# A Minibinder Against an Actinomycete DUF1579 Protein

The site on this DUF1579 domain-containing protein from Actinomycetes posed a problem of mixed chemistry. Its strands and loops placed aliphatic and aromatic side chains beside charged residues and backbone groups, each making different demands on a partner. All structures and outcomes described here were computed, and none came from a binding measurement.

Target sequence: MSAETMAALTPLRGLWRTSGHVLDGSGRRTAEITGTDEYELMTGGQWLIHRVDVLVGGARTVALELIGDPGEDGTFAMRAFDGSGAYDEMRLSVADGGVLHLAGEGVRSTLRVDRDAMEALWERDDGVRWVPWMEMRFDRIR

Starting binder, a 68-residue minibinder: MKYKLKNGDFSLQVKKINGKWYVRIKLFEKKDGELNPLVDMKLKAKDKEDARKKFKKVGEIFVDIFGR

Folding the sequences together gives this model.
Amino acid sequence: MSAETMAALTPLRGLWRTSGHVLDGSGRRTAEITGTDEYELMTGGQWLIHRVDVLVGGARTVALELIGDPGEDGTFAMRAFDGSGAYDEMRLSVADGGVLHLAGEGVRSTLRVDRDAMEALWERDDGVRWVPWMEMRFDRIR
Amino acid sequence: MKYKLKNGDFSLQVKKINGKWYVRIKLFEKKDGELNPLVDMKLKAKDKEDARKKFKKVGEIFVDIFGR
């Protein structure tokens, strides 16, 4: 059952070259993002391990996301840790057409996934409205 | 100041490096009787007390996830 549910995340698996930008609240590109994202299914098939290793404006930023524990509604828990020491809990849902939605407290993203490429737009709630935060493209390395 | 599961599935440590406090996360998967590394990451902490709080929280999350 859960192995079949986790199969919906198969398009994410692999190593990806990351490129993109931090956005100011009006959507203008600022700091450059470059590096890698890797999604690896842990032995046992219950957890997808996502490792982020990027430079943001030349400063190294790392993050870890643990994706699994599907709910009855078919969404996945995403537990996120970053190198600054922040911890966030998010939900990941799979929609039609290679689209994934990520949502947490005050943050959200739409990820569009093809065989060899992905694109993400991240937004954050600034207390008044949702504003652009980051845009990224991912190109499959393997 | 260390926290490590006996079976070696993950290892958490409170560390002070060059005057700064961290929680180091190591995660291994057990495959064919061998432990293979998946994660080696450091989380910054403001001070020792903050590091201990983060250590406890990360440990609770990892036990919940991987102790099932």
């Amino acid at each position: 059952m859960s192995a079949e549910t986790m199969a919906a995340l198969t398009p994410l698996r692999g190593l990806w070259r990351t490129s993109g930008h931090v956005l100011d609240g009006s959507g203008r590109r600022t700091a450059e993002i470059t590096g890698t994202d890797e999604y690896e299914l842990m032995t046992g098939g219950q957890w997808l391990i996502h490792r982020v290793d990027v430079l943001v404006g030349g400063a190294r930023t790392v993050a870890l996301e643990l994706i699994g524990d599907p709910g009855e509604d078919g969404t996945f828990a995403m537990r996120a840790f970053d190198g600054s020491g922040a911890y966030d809990e998010m939900r990941l849902s799979v929609a039609d057409g290679g689209v994934l939605h990520l949502a947490g407290e005050g943050v959200r993203s739409t990820l569009r996934v093809d065989r060899d490429a992905m694109e993400a737009l991240w937004e954050r709630d600034d207390g008044v409205r949702w504003v652009p935060w980051m845009e990224m493209r991912f190109d499959r390395i393997r | 100041m260390k926290y490590k599961l006996k079976n070696g599935d993950f290892s958490l440590q409170v560390k002070k490096i060059n005057g700064k406090w961290y929680v180091r996360i190591k995660l291994f998967e057990k495959k064919d009787g061998e432990l293979n590394p998946l994660v080696d990451m450091k989380l910054k902490a403001k001070d020792k007390e903050d590091a201990r709080k983060k250590f406890k929280k990360v440990g609770e999350i990892f036990v919940d996830i991987f102790g099932r």

Each step made one edit to the working design, meaning the best binder found up to that point.

## The fourth strand and the periphery

With binder methionine 41 changed to glutamine in the first step, predicted binding fell sharply. The methionine, on the fourth strand, had rested against target Val62, Ala63, Leu64, Phe81 and Asp82. Glutamine offered only a hydrogen bond to the Ala63 backbone, apparently poor compensation for covering a largely nonpolar patch.

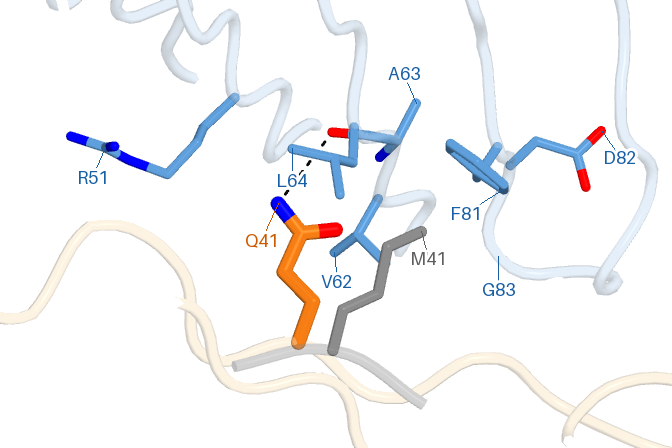
Methionine 41 (gray) to glutamine (orange), with target residues including Val62, Ala63, Leu64 and Phe81 in blue. In every panel, a dashed line is a polar contact in that particular model; a bond that most other predictions lack is treated as absent in the text.

The binder was next altered from leucine 43 to lysine, and its modelled grip loosened greatly. The leucine, on the same strand, had only grazed target Phe81, Asp82, Gly83 and Gly85. The variant could not be placed reliably on the target, so a penalty for burying charge remained a conjecture.

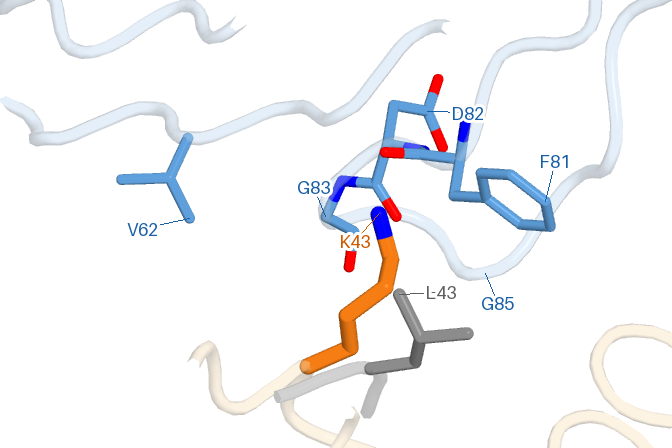
Leucine 43 to lysine, near target Phe81, Asp82, Gly83 and Gly85.

With lysine 26 changed to leucine, predicted binding was stronger than for the working design, and the edit was kept. Neither residue at this third-strand position held a steady contact with the target. Leucine may have suited the binder's own sheet, but the contacts offered no explanation.

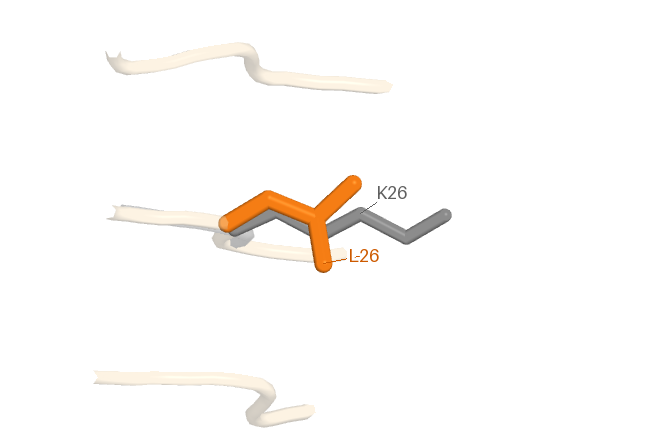
Lysine 26 to leucine, with no target residue close enough to draw.

Changing aspartate 50 to glutamate in the binder's helix lowered computed binding. The charge was conserved and neither side chain engaged the target consistently, leaving the loss unexplained.

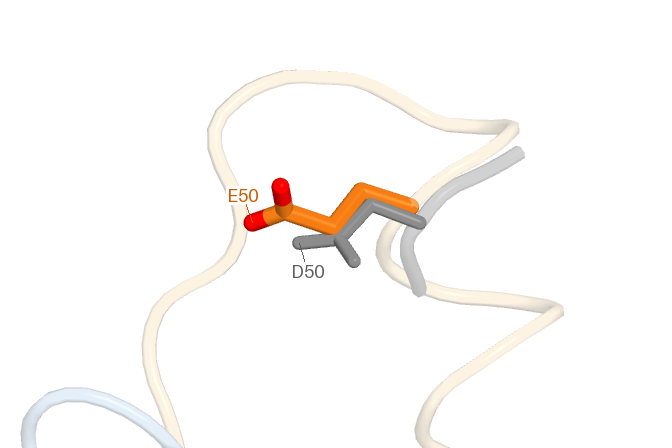
Aspartate 50 to glutamate, with no target residue nearby.

The edit of glutamate 60 to lysine left the predicted grip about as it was, and was not retained. This helix position lacked steady target contacts before and after, consistent with its tolerance of a charge reversal.

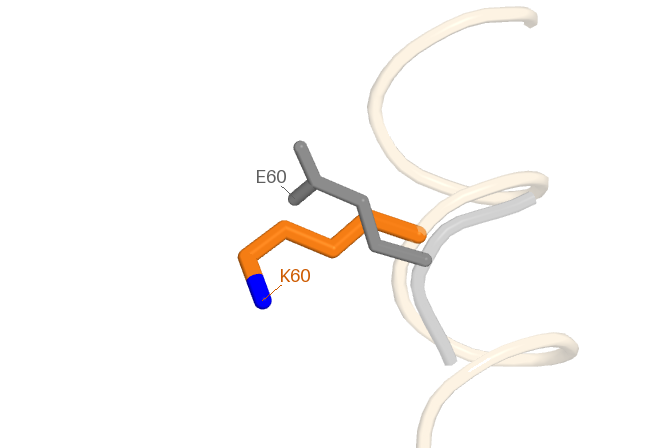
Glutamate 60 to lysine, with no target residue in view.

With methionine 41 changed to asparagine, modelled binding was far weaker than for the working design. Packing against target Val62, Ala63, Leu64 and Asp82 dwindled to a brush with Ala63 and Leu64, although binder Ile25 now reached Leu64. Taken with glutamine, this suggested that the patch preferred a long nonpolar side chain to an amide of either length.

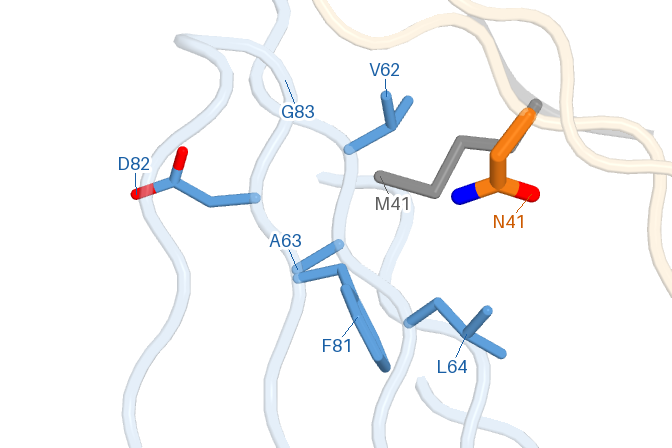
Methionine 41 to asparagine, beside target Val62, Ala63, Leu64 and Asp82.

With leucine 38 changed to aspartate, predicted binding dropped steeply. This fourth-strand leucine had lain against target Glu40 and Met42 while its backbone hydrogen-bonded to Arg51. No dependable pose emerged for the variant. Plausibly, the carboxylate both gave up nonpolar packing and repelled Glu40.

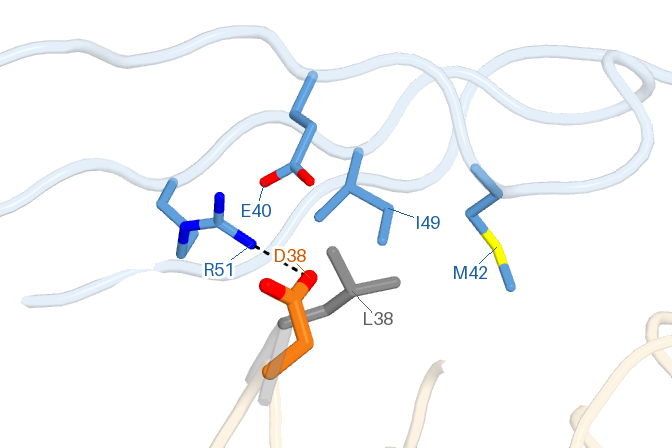
Leucine 38 to aspartate, among target Glu40, Met42, Ile49 and Arg51.

## The helix and its surroundings

The binder's helix was altered from valine 58 to threonine, which tightened the computed grip, and the edit joined Leu26 in the working design. Both residues packed against target Phe81. Threonine preserves valine's branched shape while replacing a methyl with a hydroxyl, but the unchanged contact did not reveal why it was favored.

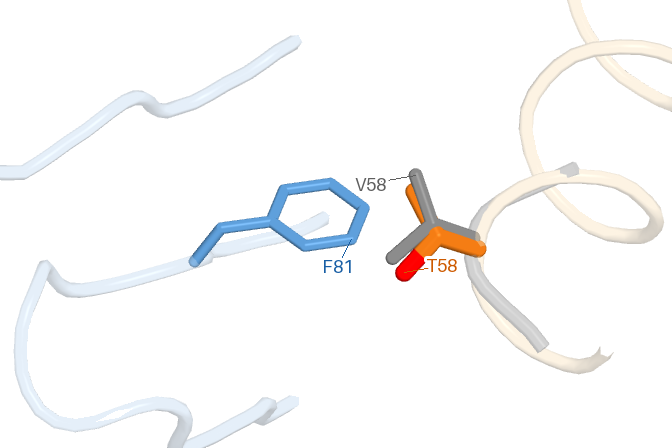
Valine 58 to threonine, next to target Phe81.

With phenylalanine 66 changed to threonine, binding was predicted to be much weaker than for the working design. The ring, near the helix end, had spanned target Met42, Trp47 and Leu66, whereas threonine scarcely reached Met42. Binder Glu29 and Leu38 also lost Met42, and Ile65 lost target Arg79. A small polar residue probably left this hydrophobic surface underfilled and unsettled its neighbors.

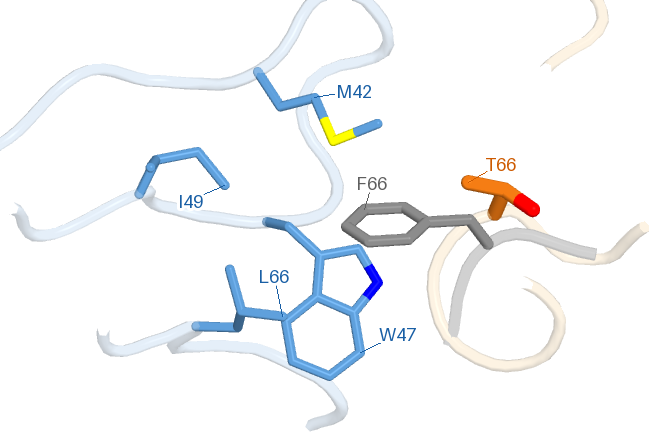
Phenylalanine 66 to threonine, facing target Met42, Trp47, Ile49 and Leu66.

After the edit of glutamate 34 to lysine, expected binding stayed roughly level, and the working design was unchanged. Although on the fourth strand, this position made no lasting target contact with either charge.

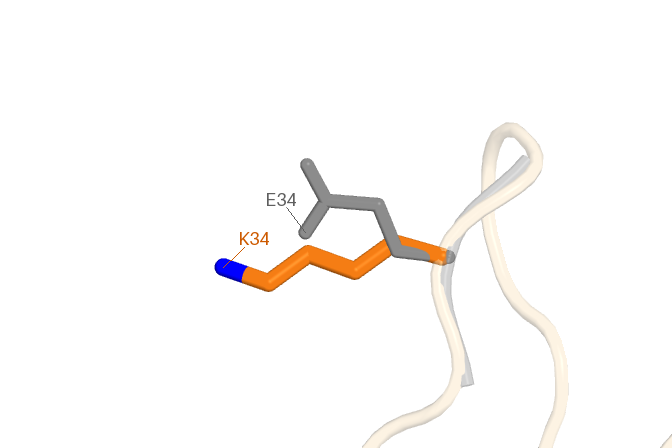
Glutamate 34 to lysine, with no target residue within drawing distance.

Altering isoleucine 65 to tyrosine greatly loosened the modelled grip. Tyrosine preserved this helix residue's packing on target Trp47, Leu66 and Arg79, and added hydrogen bonds to the backbone of target Leu66, Ile67, Gly68 and Ala77. Elsewhere, however, binder Thr58 lost target Phe81, and Glu29 ceased to pack on target Thr43. The larger ring may have shifted the binder, so that local gains cost it the wider fit.

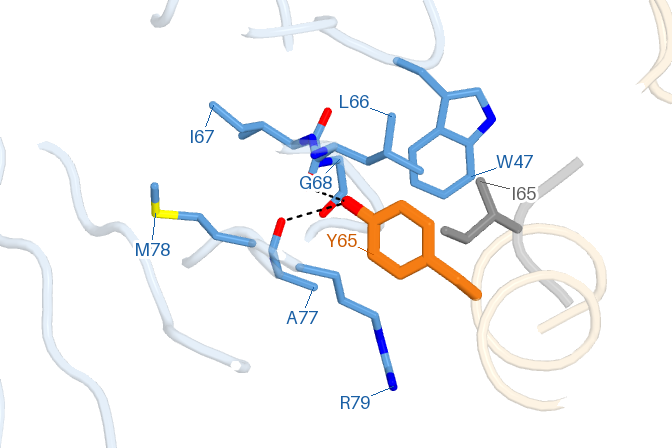
Isoleucine 65 to tyrosine, with target Trp47, Leu66, Ile67, Gly68, Ala77 and Arg79.

With isoleucine 61 changed to proline, predicted binding was far below that of the working design. Proline still met target Phe81 and Tyr87, but it lacks the backbone NH that a helix needs, and distortion was a likely cause. Contacts moved elsewhere: binder Glu29 lost its packing on target Met42 and Thr43, and Met41 lost Phe81, while binder Leu43 and Lys54 gained contacts with target Gly85 and Ser84, respectively.

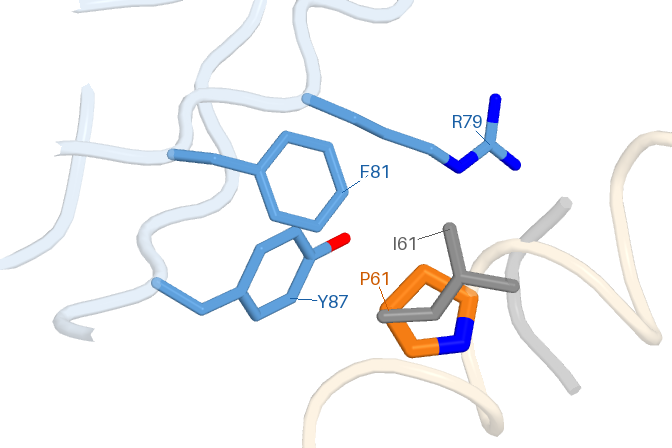
Isoleucine 61 to proline, alongside target Arg79, Phe81 and Tyr87.

## The third strand and the wider interface

With glutamate 29 changed to phenylalanine, computed binding fell heavily. Despite lying near the like charge of target Glu40, this third-strand glutamate had packed on target Met42 and Thr43 and hydrogen-bonded to both the side chain and backbone of Thr43. Phenylalanine only skimmed Glu40 and Thr43. Binder Leu27 and Leu38 lost Met42, and a new backbone hydrogen bond from binder Lys30 to Thr43 seemingly could not replace the polar anchor.

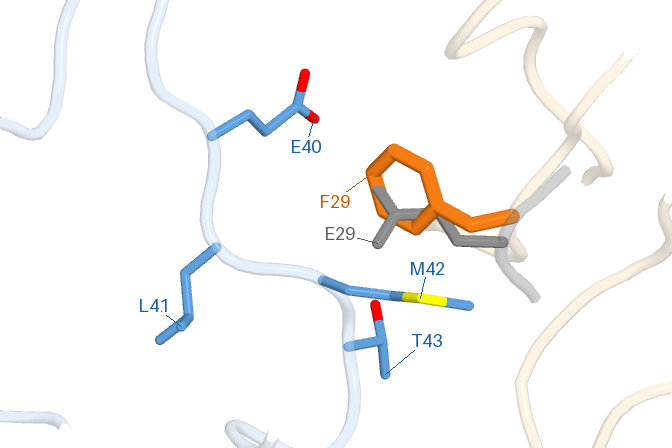
Phenylalanine in place of glutamate 29, beside target Glu40, Leu41, Met42 and Thr43.

The binder was then altered from glutamate 29 to aspartate, and its predicted hold slackened greatly. Aspartate kept the charge and touched target Thr43, but formed none of the former hydrogen bonds, probably because it was too short. Contacts rearranged more widely, and the backbone hydrogen bond between binder Lys44 and target Gly83 disappeared.

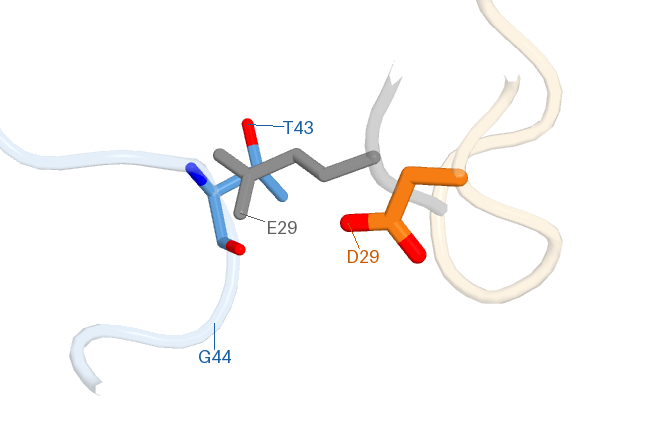
Glutamate 29 to aspartate, near target Thr43 and Gly44, with the old binder laid onto the new pose.

With lysine 30 changed to histidine, modelled binding was about the same as for the working design, which kept its lysine. Both side chains made only glancing contact with target Thr43, and binder Leu27's loss of target Met42 had little apparent consequence.

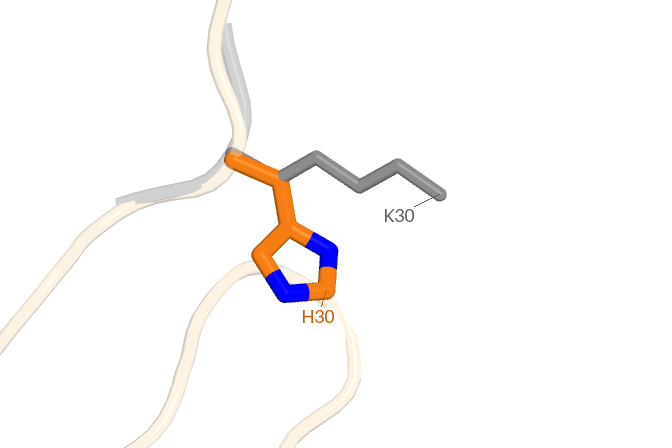
Lysine 30 to histidine, with no target residue near enough to show.

With phenylalanine 62 changed to leucine in the helix, predicted binding declined. The ring had packed against target Leu66 and Phe81, while leucine made only marginal contact with Leu66. Binder Ile25 gained Phe81, but contacts with target Met42 and Thr43 thinned. Nonpolar character alone seemed insufficient without the ring's size and shape.

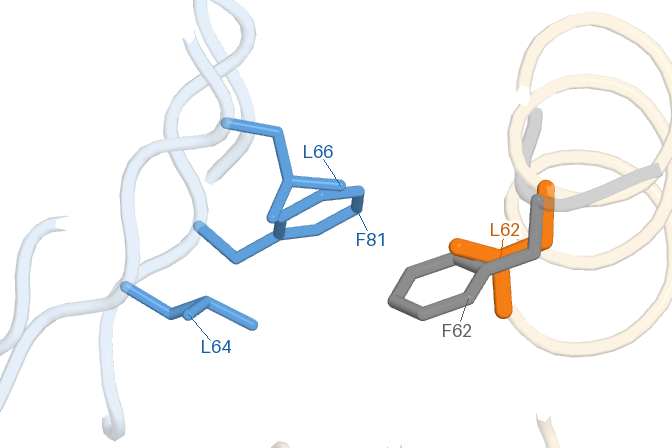
Phenylalanine 62 to leucine, opposite target Leu64, Leu66 and Phe81.

The edit of glutamate 29 to asparagine severely loosened the computed grip, and the variant had no trustworthy pose from which to read contacts. Asparagine can form hydrogen bonds but shares aspartate's short reach. Together, the substitutions at this position suggested that bonding to target Thr43 depended on a polar group held at glutamate's length.

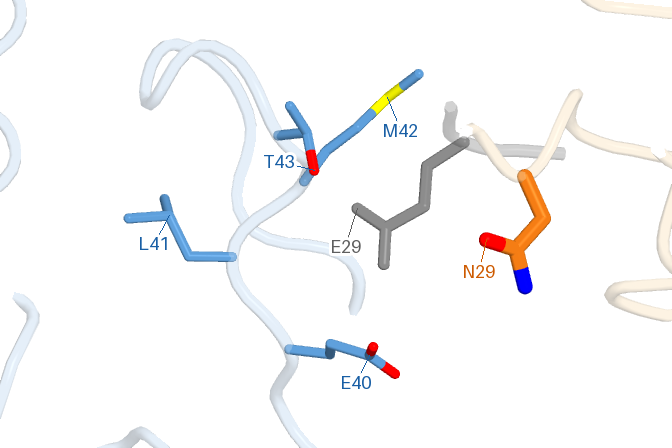
Glutamate 29 to asparagine, with the variant laid onto the earlier design's pose beside target Glu40, Leu41, Met42 and Thr43.

With leucine 5 changed to phenylalanine, predicted binding was stronger than for the working design, and the edit was adopted. Leucine on the first strand had hardly reached target Met42, whereas the ring packed against it. Aromatic rings pair well with methionine, which may have outweighed the contacts lost by binder Leu27 with Met42, Met41 with target Phe81, and Phe66 with target Leu66.

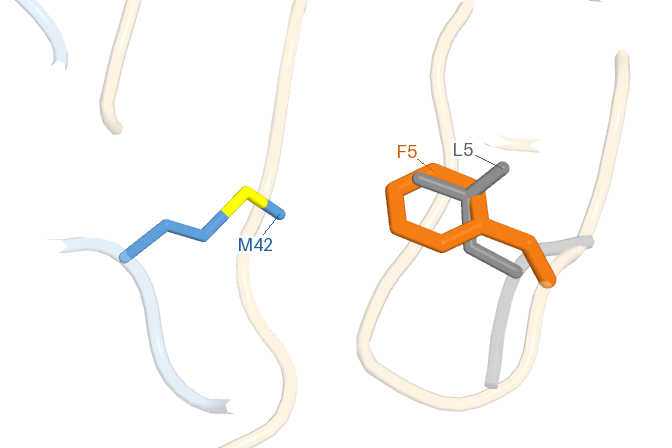
Leucine 5 to phenylalanine, against target Met42.

## The assembled interface

The best design combined lysine 26 to leucine, valine 58 to threonine and leucine 5 to phenylalanine. It was predicted to bind far better than the starting binder, and its interface was modelled with confidence.

Final binder: MKYKFKNGDFSLQVKKINGKWYVRILLFEKKDGELNPLVDMKLKAKDKEDARKKFKKTGEIFVDIFGR

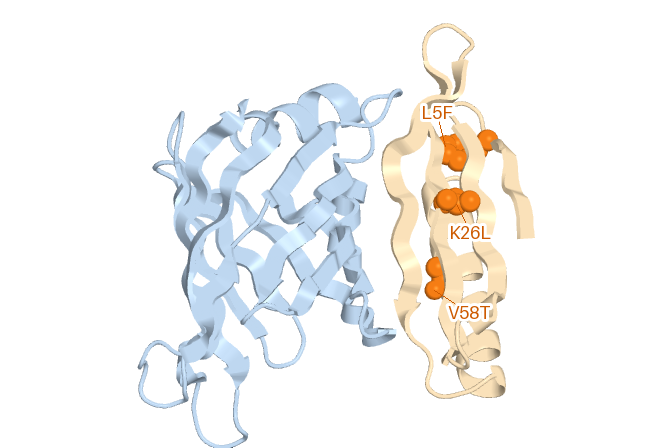
The final complex, with the target in pale blue, the binder in pale orange and the side chains that differ from the start as orange spheres.

The predictions favored broad nonpolar coverage of the target. On the binder's strands, this meant Met41 over target Val62, Ala63 and Leu64, Leu38 and Phe5 against target Met42, and Leu43 beside target Phe81. On the helix, it meant aromatic rings at 62 and 66, facing target Leu66 and Phe81, and Met42 and Trp47, respectively. Compact branched residues were preferred alongside them, with Thr58 and Ile61 on Phe81 and Ile65 on Trp47.

The favored polar anchor was binder Glu29, long enough to hydrogen-bond to target Thr43. Salt bridges from binder Asp64 to target Arg79 and from binder Arg68 to target Asp69 persisted, although neither was tested by an edit. Away from the interface, the predictions preferred leucine at binder position 26 and aspartate at 50, and tolerated charge reversal at 34 and 60. They argued against the charged or polar replacements tried at 38, 41 and 43, smaller residues at 62 and 66, proline within the helix, tyrosine's bulk at 65, and a shorter or aromatic side chain at 29.